# Substitutions in a minibinder against a LuxR family regulator

The target is a LuxR family transcriptional regulator from Brevibacillus laterosporus.

Target sequence: MDQALSLPITLIVAPACYGKTTSVGLWIKENQKCVGWLSLDTQDNEYIRFWSHLIASLEVVLPGVTEKCSLILDRGYQDSFSLINTLIEHMQLVKKTVVFVLDDLHVIYRNDILESLTWLIEYLPHHVHLLVTARTDPPLPIVKWRARGQIASKVSPSVHLQM

Starting binder sequence: SPHVHVSTIEEGKEEFAAIEKELKEKGADGMSEKEAKDLYLKMQSALESFYENNLGDPEAEELYKKAHKLMVNVHAAYGEVKDKKRNQ

Predicted complex (target, then binder):
């Protein structure tokens, strides 16, 4: 888990019931991190809902982010660049390590969400780390990120076939 | 196994076209959950091997952009199949 803080994104892929969510939660408690956490379900396949929930989950690690983003978010996907840029600018104001978790990202399939999330990940500040759990690889540009050394991939102890 | 290996840009063009044709002909309504999952795993393995085997080629970068959009569409069809099962 210490290796996860050296890279922008850590992807934990394992089948259901392999303890990936529990493993991340225990790592957080052991390291006493203040962490934004969003557990996703299929209802989060709507752009405004997804980003509203994500921004709300980030408030604990990025105080004031919800207020700063609220008006941009109401404009929807056509203003996603402004939303992502505002998030990144706010992250840059926080000097300590920021960690946030997207749990069950495999349930997200909407292109407007995946494109905006890709932009966020590609421009994350050095001190901001994203942990992702999923049952299958999400449809993100993982192969490009792996080629650039931007992604750490971890499998649960019981599954090593995901690569 | 649904997984495939793509070595060249021409193999990539052929494989992505075959996946796109299958998605278009069947749609989410025409696939079982297993068929949709298998199509997504095939798409992922094809895209991954294609990109790794053709790093740095501008033509490969252009094909990757198109293939990535196809991957998103295949994943969305798989999501639709799973949602219909959940709503039963």
């Amino acid at each position: 888990m210490d290796q996860a803080l050296s890279l922008p994104i850590t992807l934990i892929v394992a089948p259901a019931c392999y303890g990936k969510t529990t493993s991340v939660g225990l790592w957080i408690k052991e390291n006493q991190k203040c962490v934004g956490w969003l557990s996703l379900d299929t209802q989060d396949n709507e752009y405004i809902r997804f980003w509203s929930h994500l921004i709300a989950s980030l408030e604990v690690v990025l105080p004031g982010v919800t207020e700063k983003c609220s008006l941009i978010l109401d404009r929807g996907y056509q203003d996603s660049f402004s939303l992502i840029n505002t998030l990144i600018e706010h992250m840059q104001l926080v000097k300590k390590t920021v960690v946030f978790v997207l749990d069950d990202l495999h349930v997200i399939y909407r292109n407007d969400i995946l494109e905006s999330l890709t932009w966020l990940i590609e421009y994350l500040p050095h001190h901001v780390h994203l942990l992702v759990t999923a049952r299958t690889d999400p449809p993100l540009p993982i192969v490009k990120w792996r080629a650039r050394g931007q992604i750490a991939s971890k499998v649960s102890p019981s599954v090593h076939l995901q690569m | 196994s649904p997984h495939v290996h793509v070595s060249t840009i021409e193999e990539g063009k052929e494989e992505f076209a075959a996946i796109e044709k299958e998605l278009k002909e069947k749609g989410a309504d025409g696939m079982s959950e297993k068929e949709a999952k298998d199509l997504y795993l095939k798409m992922q393995s094809a895209l991954e091997s294609f990109y790794e085997n053709n790093l740095g080629d501008p033509e490969a970068e252009e094909l990757y952009k198109k293939a990535h959009k196809l991957m998103v569409n295949v994943h969305a069809a798989y999501g639709e199949v799973k949602d219909k099962k959940r709503n039963q």

All structures and outcomes here are computed predictions, not measurements, and real binding may differ.

## The far end of binder helix 3

The first candidate, K82→D, is favored by the calculation over the starting design. In binder helix 3, K82 grazes target H106, whereas the aspartate lies at the edge of target R135. Reversing the charge near an arginine may improve the electrostatics, although the contact is marginal. This candidate becomes the incumbent, the design on which subsequent substitutions are made and judged.

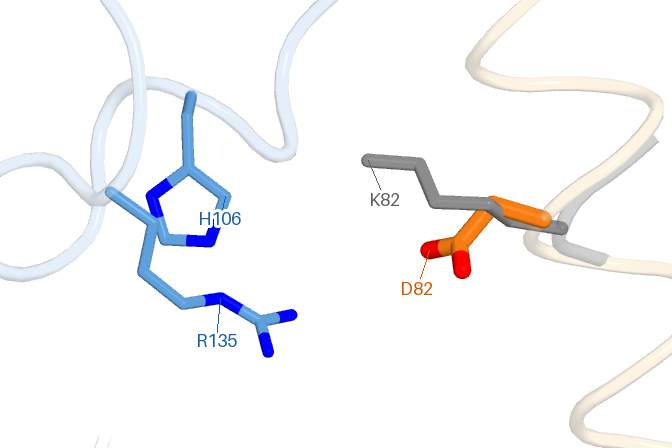
K82→D near target H106 and R135, with the old side chain in gray, the new one in orange and target residues in blue. Throughout, dashed lines are the polar contacts of just the one model drawn; the text goes by what most predictions agree on, which may be fewer bonds.

## Aromatic and charged contacts on helices 2 and 3

Y40→N/L55→I/Y64→Q is computed to be highly unfavorable. In the incumbent, Y40 of helix 2 hydrogen-bonds to the backbone of target D137, loop residue L55 brushes target A147, and Y64 of helix 3 rests against target V143 and K144. The candidate cannot be placed reliably on the target. Losing two aromatic rings is a plausible cause, but the three effects cannot be separated.

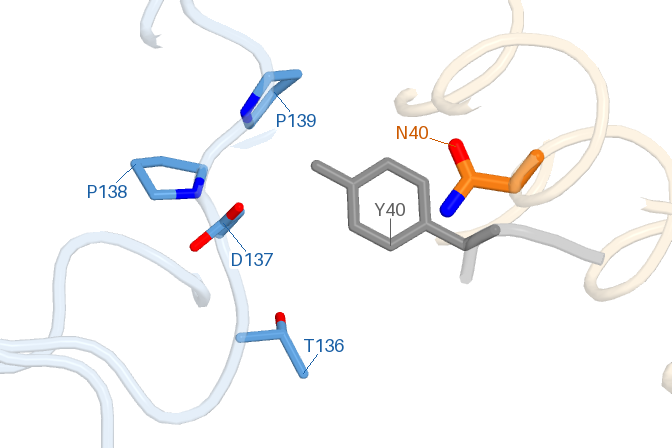
Y40→N with target T136, D137, P138 and P139.

The calculation strongly disfavors E61→A/A76→V, both in helix 3. Alanine removes the carboxylate that pairs with target K144, while valine puts a branched side chain, less suited to a helix, where A76 meets target Y109. Either could matter, and no dependable binding geometry emerges to distinguish them.

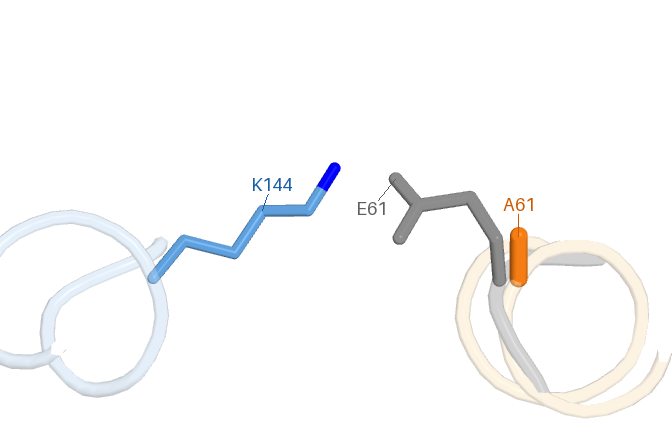
E61→A and target K144, with the variant laid onto the earlier design's pose.

H68→W is expected to hurt severely. Binder H68 lies against target L140 and P141, and with tryptophan there the model finds no convincing arrangement of the complex. The larger indole may simply not fit against this loop.

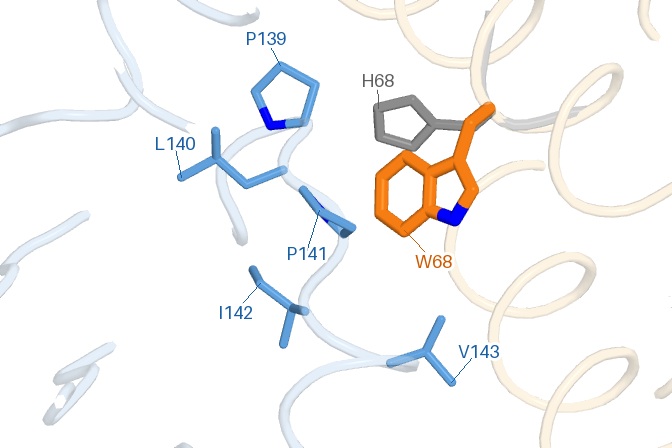
H68→W beside target residues P139 to V143, with the variant laid onto the earlier design's pose.

## Helix 3 around target Y109, L114 and P139

H75→Y/A76→Q/D83→E is expected to help. Binder Y75 preserves the histidine's hydrogen bond to the target H106 backbone and its contacts with target Y109 and P139, and also leans on H106. Q76 stays against target Y109, to which E83 now hydrogen-bonds, whereas D83 only skimmed target T42.

On binder helix 2, Q44 gains contact with target D137, and E52 engages target V143 and forms a salt bridge with target R146. The longer side chains may enclose Y109 better, though none can be credited alone. All three are carried forward.

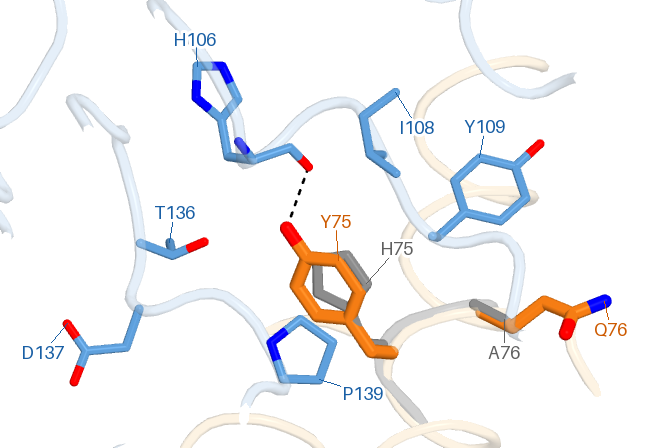
H75→Y and A76→Q among target residues including H106, Y109 and P139.

The calculation favors V72→M, which joins the incumbent. Valine contacts target N111, and methionine extends to target L114 as well. Binder N73 gains a hydrogen bond to target N111, while binder Y75 loses its packing against target H106. A flexible nonpolar chain reaching the leucine probably accounts for the improvement.

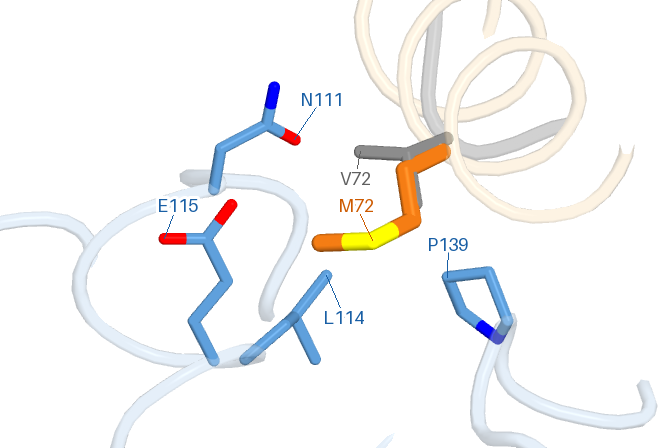
V72→M with target N111, L114, E115 and P139.

M71→L makes essentially no computed difference. Both side chains sit against target P139, suggesting that either supplies enough nonpolar surface for the proline ring. The incumbent keeps M71.

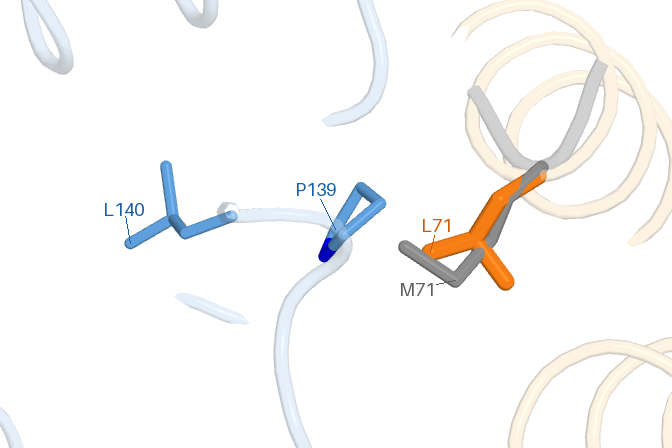
M71→L beside target P139 and L140.

## Helix 2 opposite target V143 and K144

Y51→I is computed to be very unfavorable. The binder tyrosine spans target V143 and K144, but isoleucine reaches only V143. Binder Q44 also loses its hydrogen bond to target D137, E52 its salt bridge to target R146, and Y64 its contact with target V143. New contacts from binder M72 and Y75 to target E115 and L114, respectively, do not compensate. The broad ring appears to help seat this whole side of the interface.

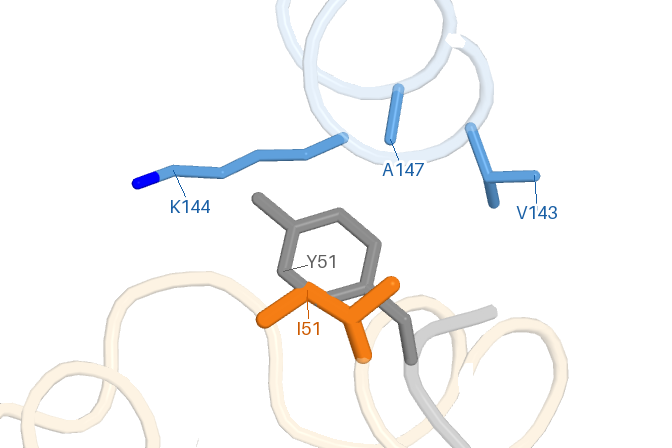
Y51→I opposite target V143, K144 and A147.

## Polar positions near target Y109 and E115

The reversion Q76→A is neutral in the calculation, although alanine retains only a glancing contact with target Y109. The glutamine therefore seems dispensable in this background, which hints that the earlier triple substitution owes more to Y75 or E83. Q76 remains in the incumbent.

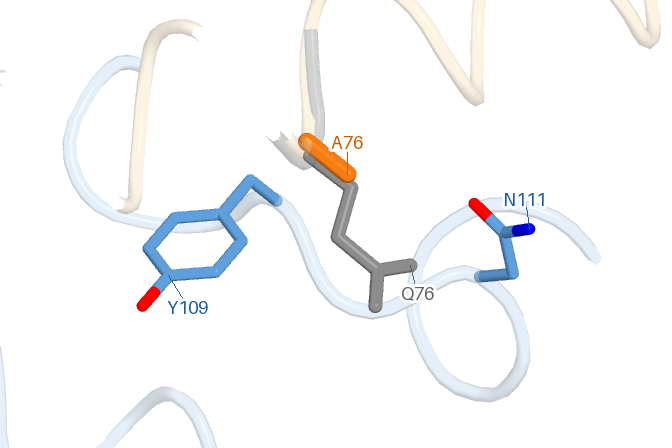
Q76→A with target Y109 and N111.

With K69→M, the predicted outcome is again about unchanged. Binder K69 forms a salt bridge with target E115, while methionine makes no lasting contact with the target. The ion pair apparently contributes little, perhaps because water competes for it. The substitution is not retained.

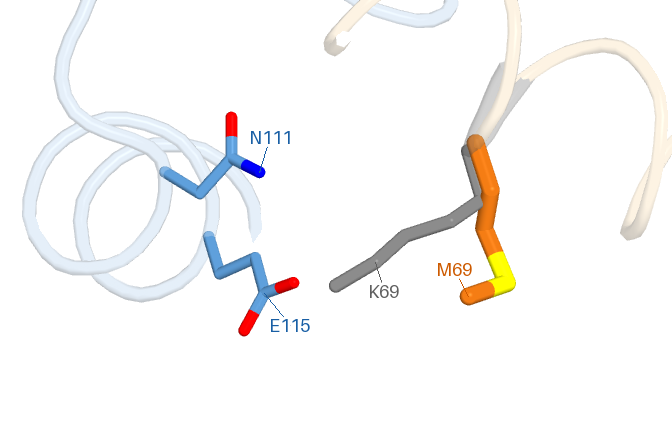
K69→M near target N111 and E115.

## Beside target T136 and D137

Q44→S/Y78→W is computed to be favorable. In helix 2, serine gives up the glutamine's hydrogen bond and packing with target D137. In helix 3, tryptophan reaches target T136, where tyrosine had no consistent contact, and binder M72 additionally meets target E115. The new indole surface may outweigh the lost polar contact, but neither substitution is tested alone. Both enter the incumbent.

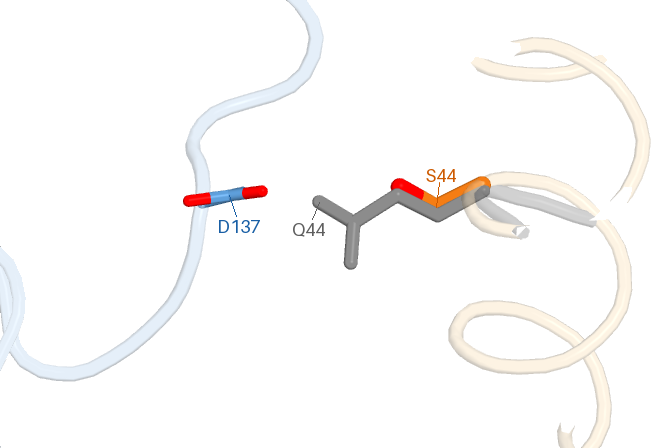
Q44→S beside target D137.

## The edge at target K144 and R146

E52→P/E61→D/N73→S is strongly disfavored by the calculation. Binder P52 still touches target V143 but cannot form the glutamate's salt bridge with target R146. D61 loses what is by now only a faint contact with target K144, and S73 lacks the asparagine's hydrogen bond to target N111. Binder Y51 and L55 gain contact with target A147, to no net benefit. Proline may also distort helix 2, although its share of the penalty is unknown.

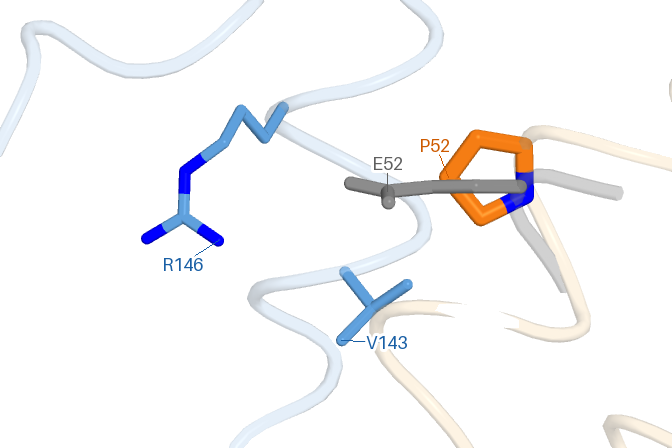
E52→P with target V143 and R146.

## The target loop at D137 and P139

On its own, Y40→I is expected to hurt badly. Binder Y40 hydrogen-bonds to the target D137 backbone and covers target P139, and without it the predicted placement becomes unreliable. Isoleucine is nonpolar but has neither the ring nor the hydroxyl. Together with the earlier candidate carrying N40, this suggests a need for tyrosine's combination of reach, flat surface and hydrogen bonding.

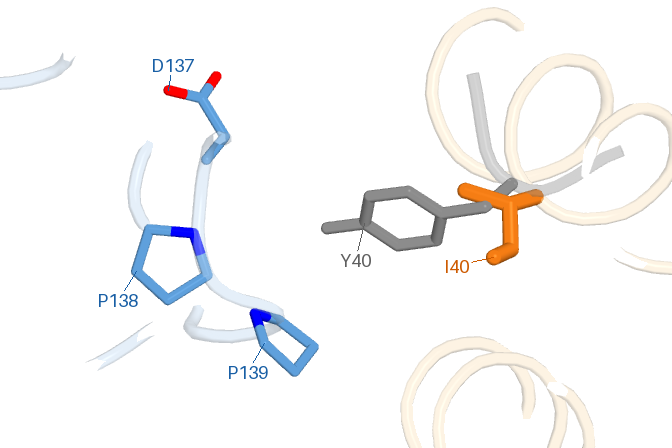
Y40→I against target D137, P138 and P139.

The calculation also heavily disfavors Y40→V/Y51→F, leaving the complex without a well-defined geometry. Valine cannot reproduce the tyrosine's hydrogen bond to target D137, which fits the other results at binder position 40. Phenylalanine keeps the ring that faces target V143 and K144, but this pair cannot show whether the Y51 hydroxyl matters.

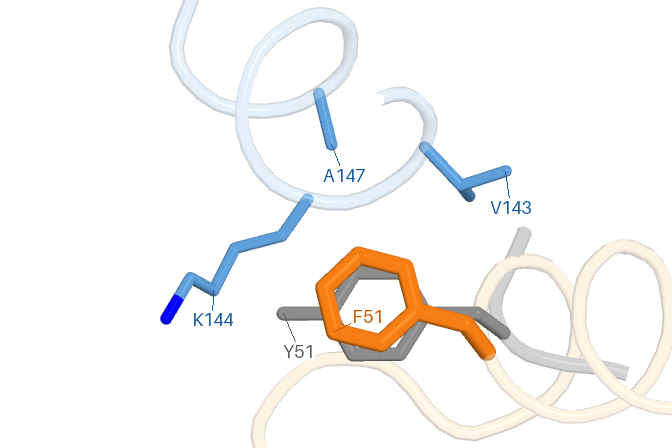
Y51→F with target V143, K144 and A147.

## Helix 3 facing target Y109

G79→L is computed to be unfavorable. Glycine only just reaches target Y109, and leucine makes fuller contact. However, binder E52 loses its salt bridge with target R146, M72 its contact with target E115, and N73 its hydrogen bond to target N111. The added bulk may shift the binder enough to disturb distant interactions, and G79 stays.

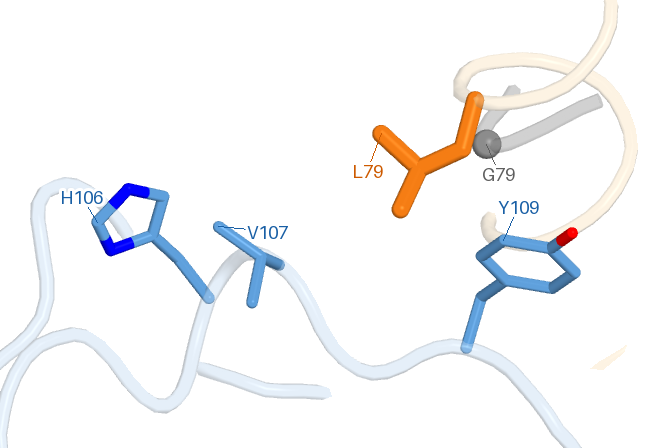
G79→L near target H106, V107 and Y109.

## The overall interface

The best design carries Q44→S/V72→M/H75→Y/A76→Q/Y78→W/K82→D/D83→E. The calculation favors it over the start by a wide margin and models its interface with confidence.

Final binder sequence: SPHVHVSTIEEGKEEFAAIEKELKEKGADGMSEKEAKDLYLKMSSALESFYENNLGDPEAEELYKKAHKLMMNVYQAWGEVDEKKRNQ

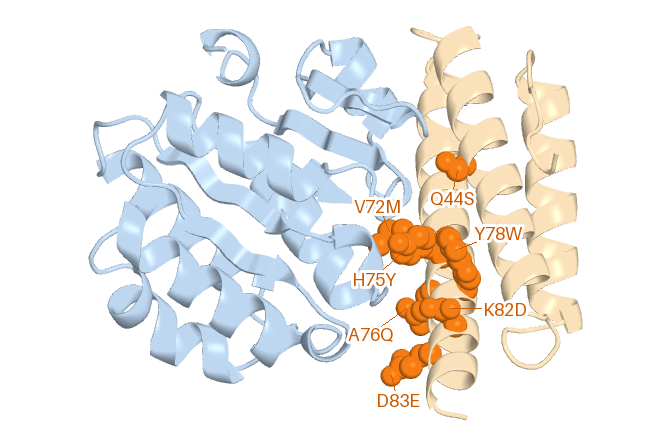
The final complex, with the target in pale blue, the binder in pale orange and side chains that differ from the start as orange spheres.

The predictions favor a binder that lays rings along target residues D137 to K144. The clearest preferences are tyrosine at binder position 40, bonding to the target backbone, tyrosine at 51, across V143 and K144, and histidine rather than tryptophan at 68. Binder Y64 adds to this surface, methionine or leucine serves at 71, and glutamates at 48 and 52 complement target R146.

Further along helix 3, the predictions favor methionine at 72, reaching target L114, and aspartate over lysine at 82. Binder Y75 and E83, around target Y109, and W78, against target T136, belong to favorable combinations, with their individual contributions unresolved. Positions 69 and 76 tolerate the replacements tried.

The calculation argues against branched aliphatic residues in place of Y40 or Y51, against extra bulk at 68 or 79 and, less certainly, against proline at 52.